# Fitting a nanobody to the strands of a Bacillota FHA domain-containing protein

This site mixes greasy, charged and polar groups on a surface built mostly of strands, so a binder has to bury hydrophobic area without leaving polar atoms unpaired. The target is an FHA domain-containing protein from Bacillota, and the binder is a nanobody. All structures and binding outcomes here are computed, not measured.

Target sequence: MKYWEITHHMQTIRVENRWNSERLYVNGELQDERMGVRSESRLYGRIYNQNQEVEPIKVSIGTYVFRLHCLVFINDRLVFSSVEHS

Starting nanobody: EVQLVESGGGVVQPGRSLRLSCAASGFTFGDYGMHWVRQAPGKGLEWIGNIGTDGSTSYNPSLKSLVTISRDDSTNTLYLQMNSLRAEDTAIYYCARPFNEDIIVRSSDGNDYWGKGTLVTVSS

Predicted starting complex, target first:
């Protein structure tokens, strides 16, 4: 199992790439799950900001040059990329 | 090699206080803000707070009255003081160095700037 846990502005986002599924958790609660083995996946969720407003989360999990990488967007802004620098 | 080692955990009675330590090595400790996070059994990670290089602190509002973060740059040690502990404060406590300015990251693929954690159990 591969995972990425990100703590951003007091909130915790966890992305899991399991043997047969992918999951998105926000603050410990499951937001989305995709079943099956895939080369690319998108997961969707929501998070509350400090003003108690809902912001969408989008997660892209895929392979690039035989490496698995994870991108996390909040309100359409990239907040995390697992892509290694060359 | 960056290393962070937490200590000071154990079993304590409700209402008591506990101080945790985090020993840092493999980087220039005084150049980084540092964070504490915790994970209760069966729950996700919860951010506790941070302390900047200038000693300024920020805390999770739900925990602000419970905790105080301090640092000693001469000994490369980060501290978490917890007071008036409750059963719900039972968790593994981790110290962390940020991945970048505002983001703390833990992953299965390495580059973990987190310690292995110290268990605090609050039980009568």
């Amino acid at each position: 199992m591969k995972y990425w846990e990100i703590t951003h502005h007091m909130q915790t986002i966890r992305v899991e790439n399991r043997w047969n599924s992918e999951r998105l958790y926000v603050n410990g609660e499951l937001q989305d799950e995709r079943m099956g083995v895939r080369s690319e996946s998108r997961l969707y969720g929501r998070i509350y900001n400090q003003n108690q407003e809902v912001e969408p989360i989008k997660v892209s999990i895929g392979t690039y040059v035989f490496r698995l990488h994870c991108l996390v967007f909040i309100n359409d802004r990239l907040v995390f990329s697992s892509v290694e620098h060359s | 090699e960056v290393q962070l080692v937490e200590s000071g955990g154990g079993v304590v009675q409700p209402g008591r206080s506990l101080r945790l330590s985090c020993a840092a090595s493999g980087f220039t400790f005084g150049d980084y803000g540092m964070h504490w996070v915790r994970q209760a059994p069966g729950k996700g990670l919860e951010w506790i707070g941070n302390i900047g290089t200038d000693g300024s602190t920020s805390y999770n509002p739900s925990l602000k009255s419970l905790v105080t973060i301090s640092r000693d740059d001469s000994t490369n040690t980060l501290y978490l003081q917890m007071n008036s502990l409750r059963a719900e404060d039972t968790a593994i406590y981790y110290c962390a160095r940020p991945f970048n300015e505002d983001i703390i990251v833990r992953s299965s693929d390495g580059n973990d700037y987190w310690g292995k954690g110290t268990l605090v159990t609050v039980s009568s």

Numbering is sequential along each chain, not an antibody scheme. Every mutant is made from and compared with the reference, meaning the best nanobody so far.

## CDR3 positions 106 and 107

The first mutant is S to L at position 107. The starting design has no reliable pose, so the serine's contacts are unknown. Per the model, the mutation probably impairs recognition of the target. The mutant cannot be placed either, which leaves no structural explanation.

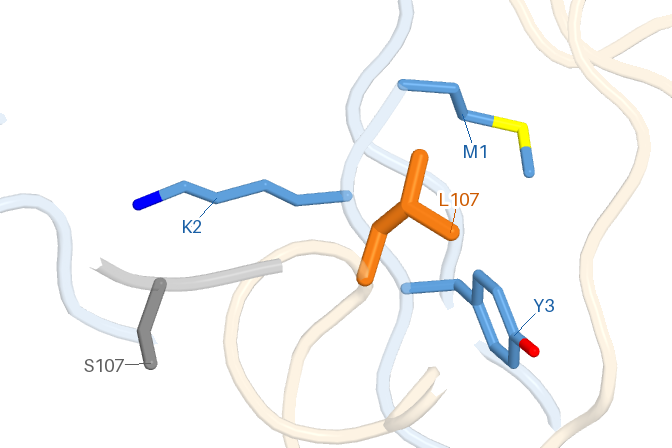
S to L at position 107, with the old binder laid onto the new pose, the old side chain gray, the new one orange, and target M1, K2 and Y3 blue. Throughout, dashed lines are the polar contacts of just the one model drawn; only those that persist from model to model count as bonds in the text.

Next is R to K at position 106, whose contacts are also unknown. With lysine, the binder is expected to bind less tightly. The pose stays uncertain, but since both residues are positive, charge alone seems insufficient.

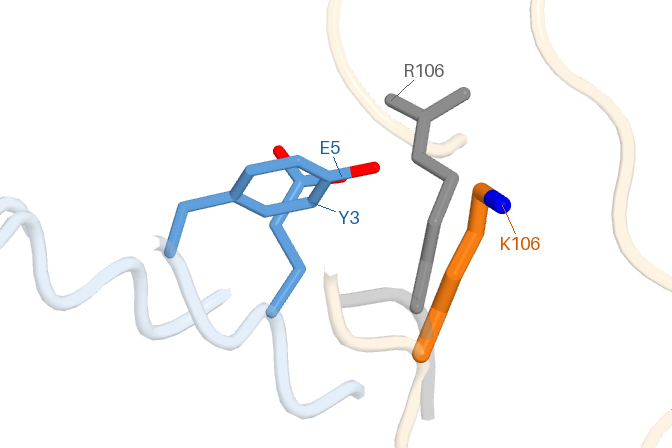
R to K at position 106, with target Y3 and E5.

## CDR2 and the base of CDR3

This mutant pairs G to R at position 52, in CDR2, with F to Y at position 99, in CDR3. Neither old residue has assignable contacts. Judged against the reference, its predicted hold is far firmer, and it becomes the new reference. A pose emerges in which Y99 rests against target F80, while R52 makes no consistent contact. The added hydroxyl may help anchor the loop, but neither mutation can be credited separately.

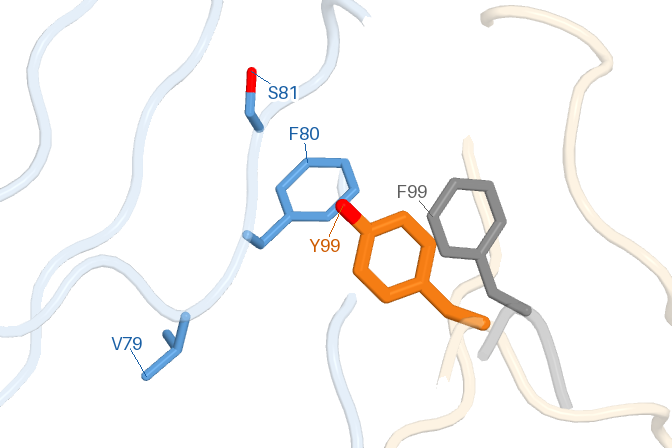
F to Y at position 99, with target V79, F80 and S81.

Y to W at position 99 enlarges the ring lying against target F80. Swapped into the reference, it is predicted to impair binding severely. No dependable pose remains, perhaps because the indole is too bulky here.

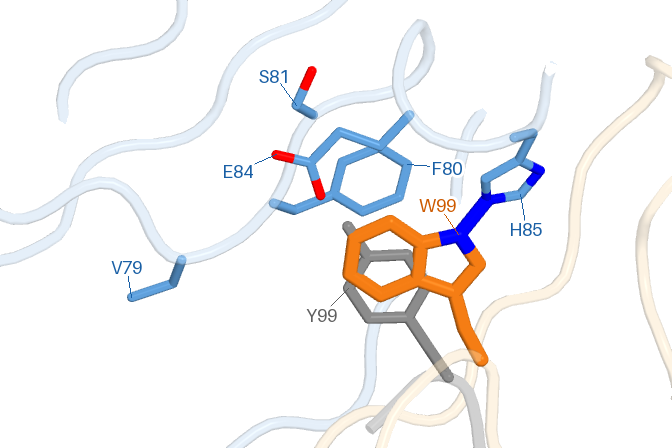
Y to W at position 99, with target V79, F80, S81, E84 and H85.

## CDR3 along the target's strands

V to K at position 105 replaces another side chain touching target F80. Per the model, this probably impairs recognition greatly. The binder can no longer be placed with confidence, plausibly because burying a charge against phenylalanine is costly.

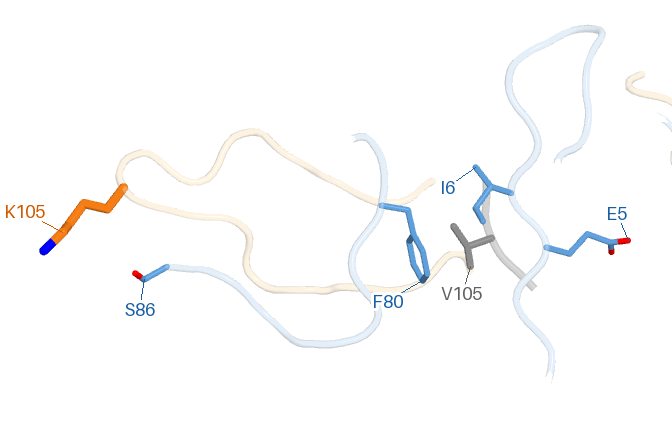
V to K at position 105, laid onto the earlier design's pose, with target E5, I6, F80 and S86.

D to S at position 102 changes a residue that only grazes target T7, H8 and H9. With serine, the binder is expected to bind far less tightly, and its pose becomes uncertain. Such light contacts do not explain the loss, though the aspartate might help shape the loop.

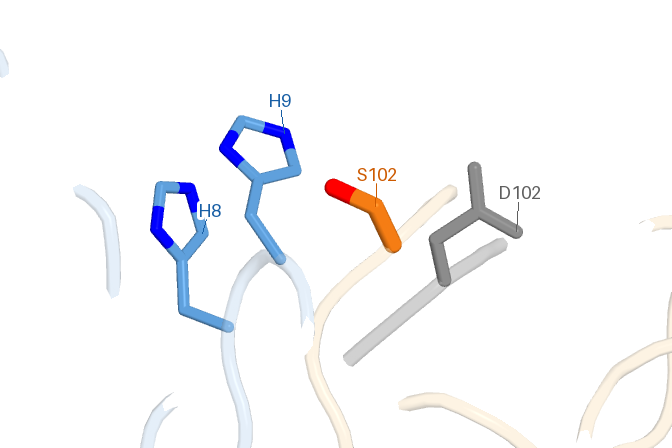
D to S at position 102, with target H8 and H9.

S to Y at position 107 replaces a serine that, in this reference, sits against target W4. The mutant's modelled hold is far looser, with no trustworthy pose. Together with the earlier leucine, this suggests there is little room for a large side chain.

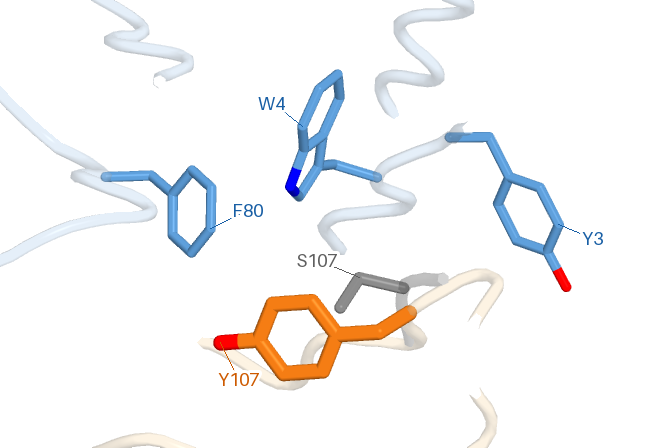
S to Y at position 107, with target Y3, W4 and F80.

I to L at position 103 moves the branch point of a side chain touching target H8. Placed in the reference, it impairs predicted binding. Leucine meets target I6 instead, while binder Y99 picks up target H85 and framework N60 loses target M10. The altered shape may shift how the whole nanobody sits.

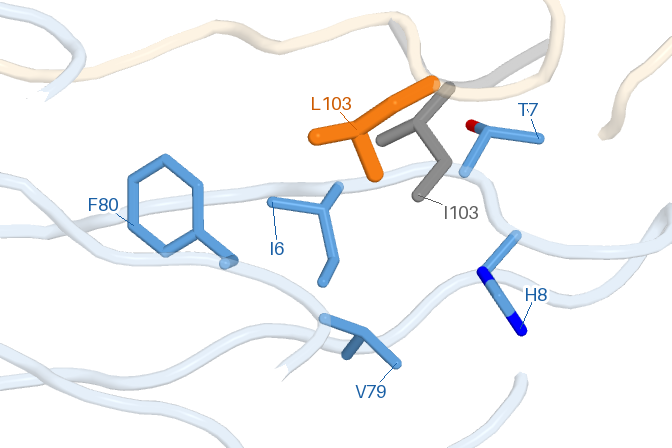
I to L at position 103, with target I6, T7, H8, V79 and F80.

S to V at position 108 alters a residue that nestles against target K2 and Y3, hydrogen bonding to the Y3 backbone through both its own backbone and its hydroxyl. Per the model, recognition probably suffers badly. No clear pose is found, and the likely cost is that valine adds bulk while removing the hydroxyl.

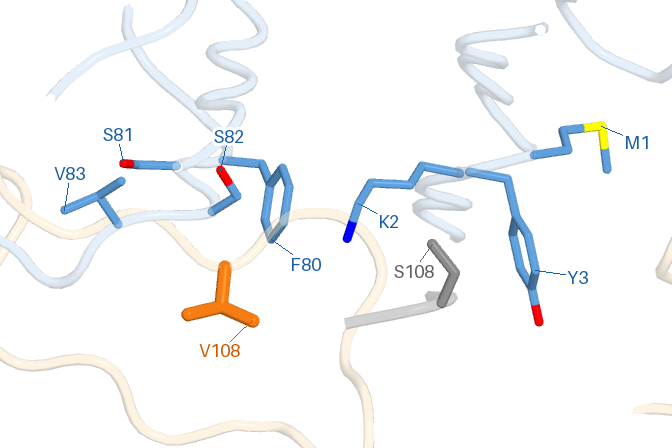
S to V at position 108, laid onto the earlier design's pose, with target residues including K2, Y3 and F80.

## Contacts around target F80, T7 and the N-terminus

Y to M at position 99 comes with I to A at position 104. The tyrosine touches target F80, and the isoleucine lies against target T7 and pairs with its backbone. With both mutations, the binder is expected to bind far less tightly. The pose is unresolved, and lost packing at either position could be responsible.

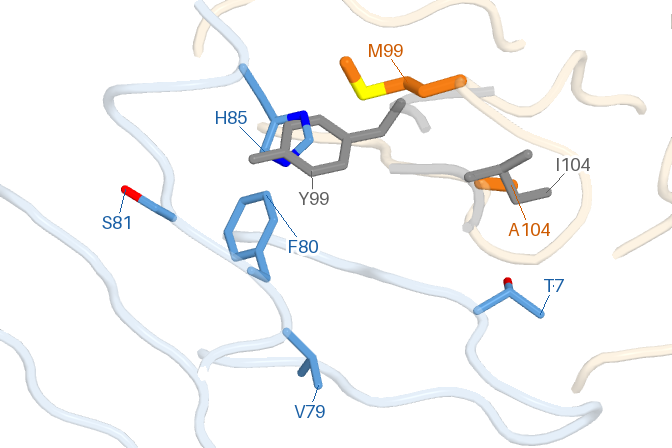
I to A at position 104 and Y to M at position 99, with target residues including T7 and F80.

Another mutant combines Y to E at position 99, beside target F80, with D to I at position 109. That aspartate forms a salt bridge with target K2 and a hydrogen bond with target W4. Against the reference, the computed hold is far looser, without a settled pose. Putting charge on a hydrophobic patch and removing a salt bridge could each hurt.

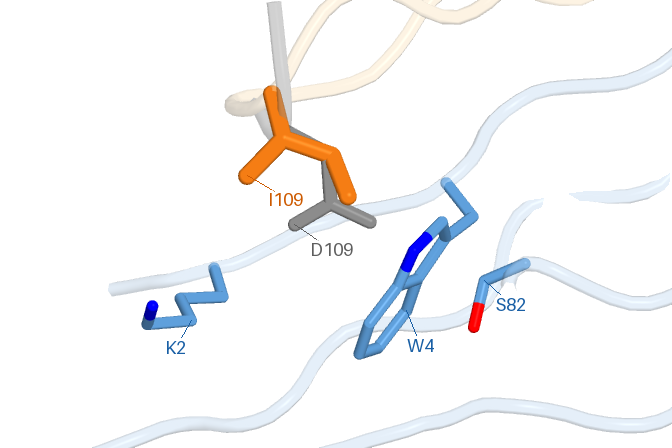
D to I at position 109, with target K2, W4 and S82.

S to T at position 107 and S to P at position 108 together replace the serines facing target K2, Y3 and W4. Swapped in, they sharply impair predicted binding and leave the placement uncertain. Proline has no backbone NH to donate and threonine adds a branch, but their effects cannot be separated.

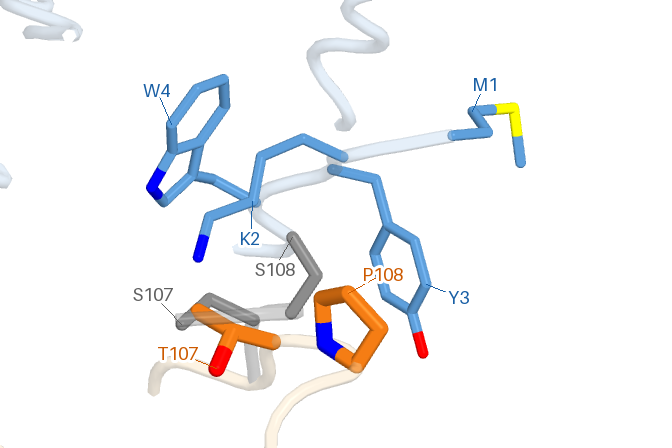
S to P at position 108 and S to T at position 107, with target M1, K2, Y3 and W4.

Y to M at position 99 now appears alone, again at the contact with target F80. Per the model, it probably impairs recognition. Methionine still reaches F80, while framework L45 gains a backbone hydrogen bond to target T12 and framework N60 loses target M10. A flexible hydrophobe seems to replace tyrosine only partly. The milder loss also suggests that alanine at 104 contributes to the earlier double mutant's decline.

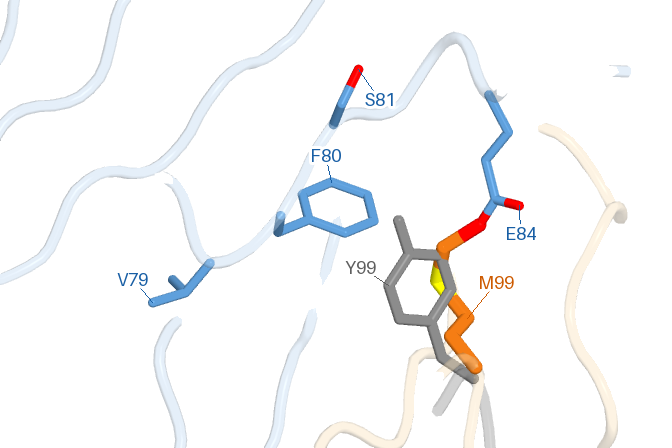
Y to M at position 99, with target V79, F80, S81 and E84.

## The target strand from K2 to H8

I to T at position 103, which touches target H8, is paired with S to D at position 108, which bonds to the target's Y3 backbone. With these, the binder is expected to bind much less tightly, and no reliable pose results. Reduced hydrophobic surface at 103 or a charge near the target backbone could be to blame.

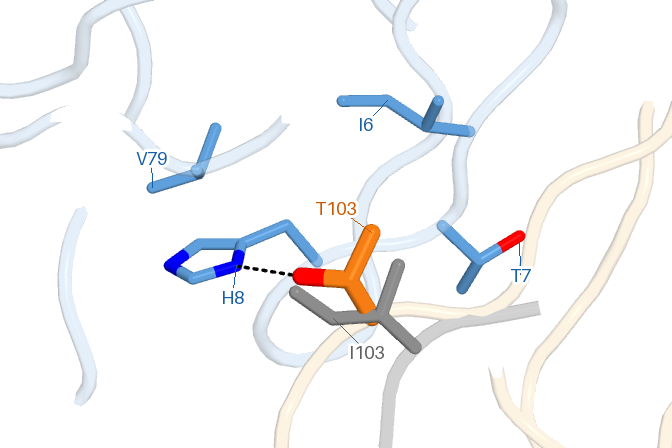
I to T at position 103, with target I6, T7, H8 and V79.

D to P at position 109 replaces the partner of target K2 and W4. Judged against the reference, the predicted hold is far looser, and the pose is undefined. Both substitutions tried here remove the carboxylate, a plausible shared cause, although proline may also distort the loop.

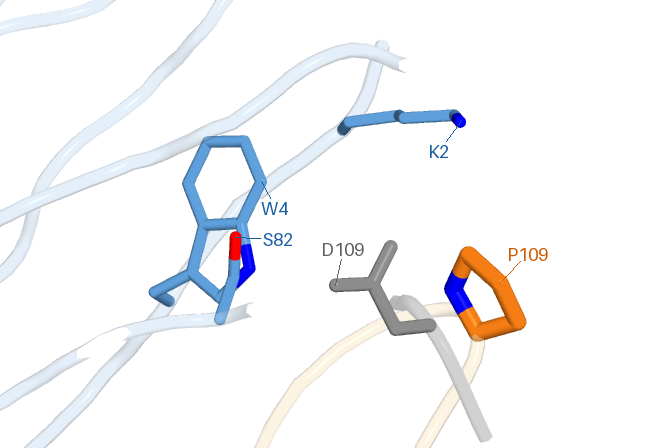
D to P at position 109, with target K2, W4 and S82.

I to Y at position 103 puts an aromatic ring where isoleucine meets target H8. Swapped into the reference, it greatly boosts predicted binding and is kept. Tyrosine retains H8 and also reaches target I6, I74 and V79. Elsewhere, binder L45 meets target T7, binder V105 meets target I6, and binder E101 forms a salt bridge with target R77. The ring probably fills a patch between strands that the smaller residues cannot span.

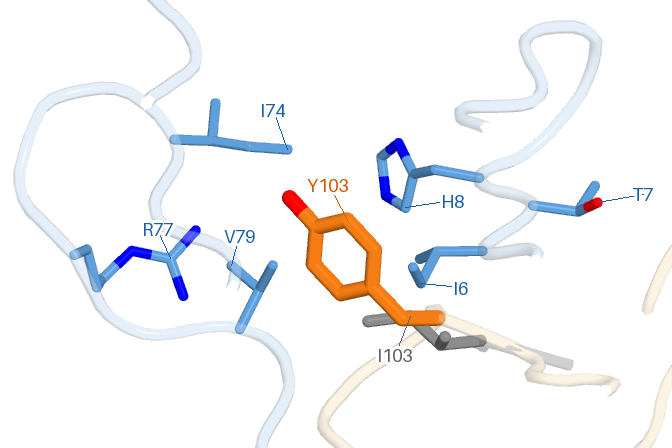
I to Y at position 103, with target I6, T7, H8, I74, R77 and V79.

## The whole interface

The best design overall carries G to R at position 52, F to Y at position 99 and I to Y at position 103. It is predicted to bind far better than the start, with moderate confidence in the modelled interface.

Final nanobody: EVQLVESGGGVVQPGRSLRLSCAASGFTFGDYGMHWVRQAPGKGLEWIGNIRTDGSTSYNPSLKSLVTISRDDSTNTLYLQMNSLRAEDTAIYYCARPYNEDYIVRSSDGNDYWGKGTLVTVSS

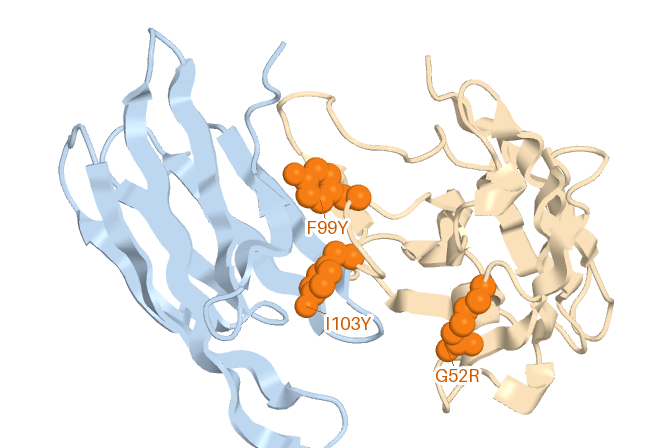
The final complex, with the target pale blue, the binder pale orange and side chains that differ from the start as orange spheres.

The predictions favor a CDR3 that runs alongside the target's first strand, with binder I104, R106 and S108 pairing backbone to backbone with target T7, E5 and Y3. Salt bridges join binder E101, R106 and D109 to target R77, E5 and K2. Framework W47, N60 and P61 gather around target M10.

For packing, they favor tyrosine at 103 to span target I6, H8, I74 and V79, and a hydrophobic valine at 105. Tyrosine is also preferred at 99, where it touches target F80 and hydrogen bonds to the target's S81 backbone. Positions 107 and 108 fare best as small serines, and 102 and 109 as aspartates.

The model disfavors bulk at 107 or 108, charge beside target F80, proline in this stretch of CDR3 and, probably, trimming I104. Even conservative swaps, such as tryptophan at 99, leucine at 103 or lysine at 106, are predicted to weaken binding.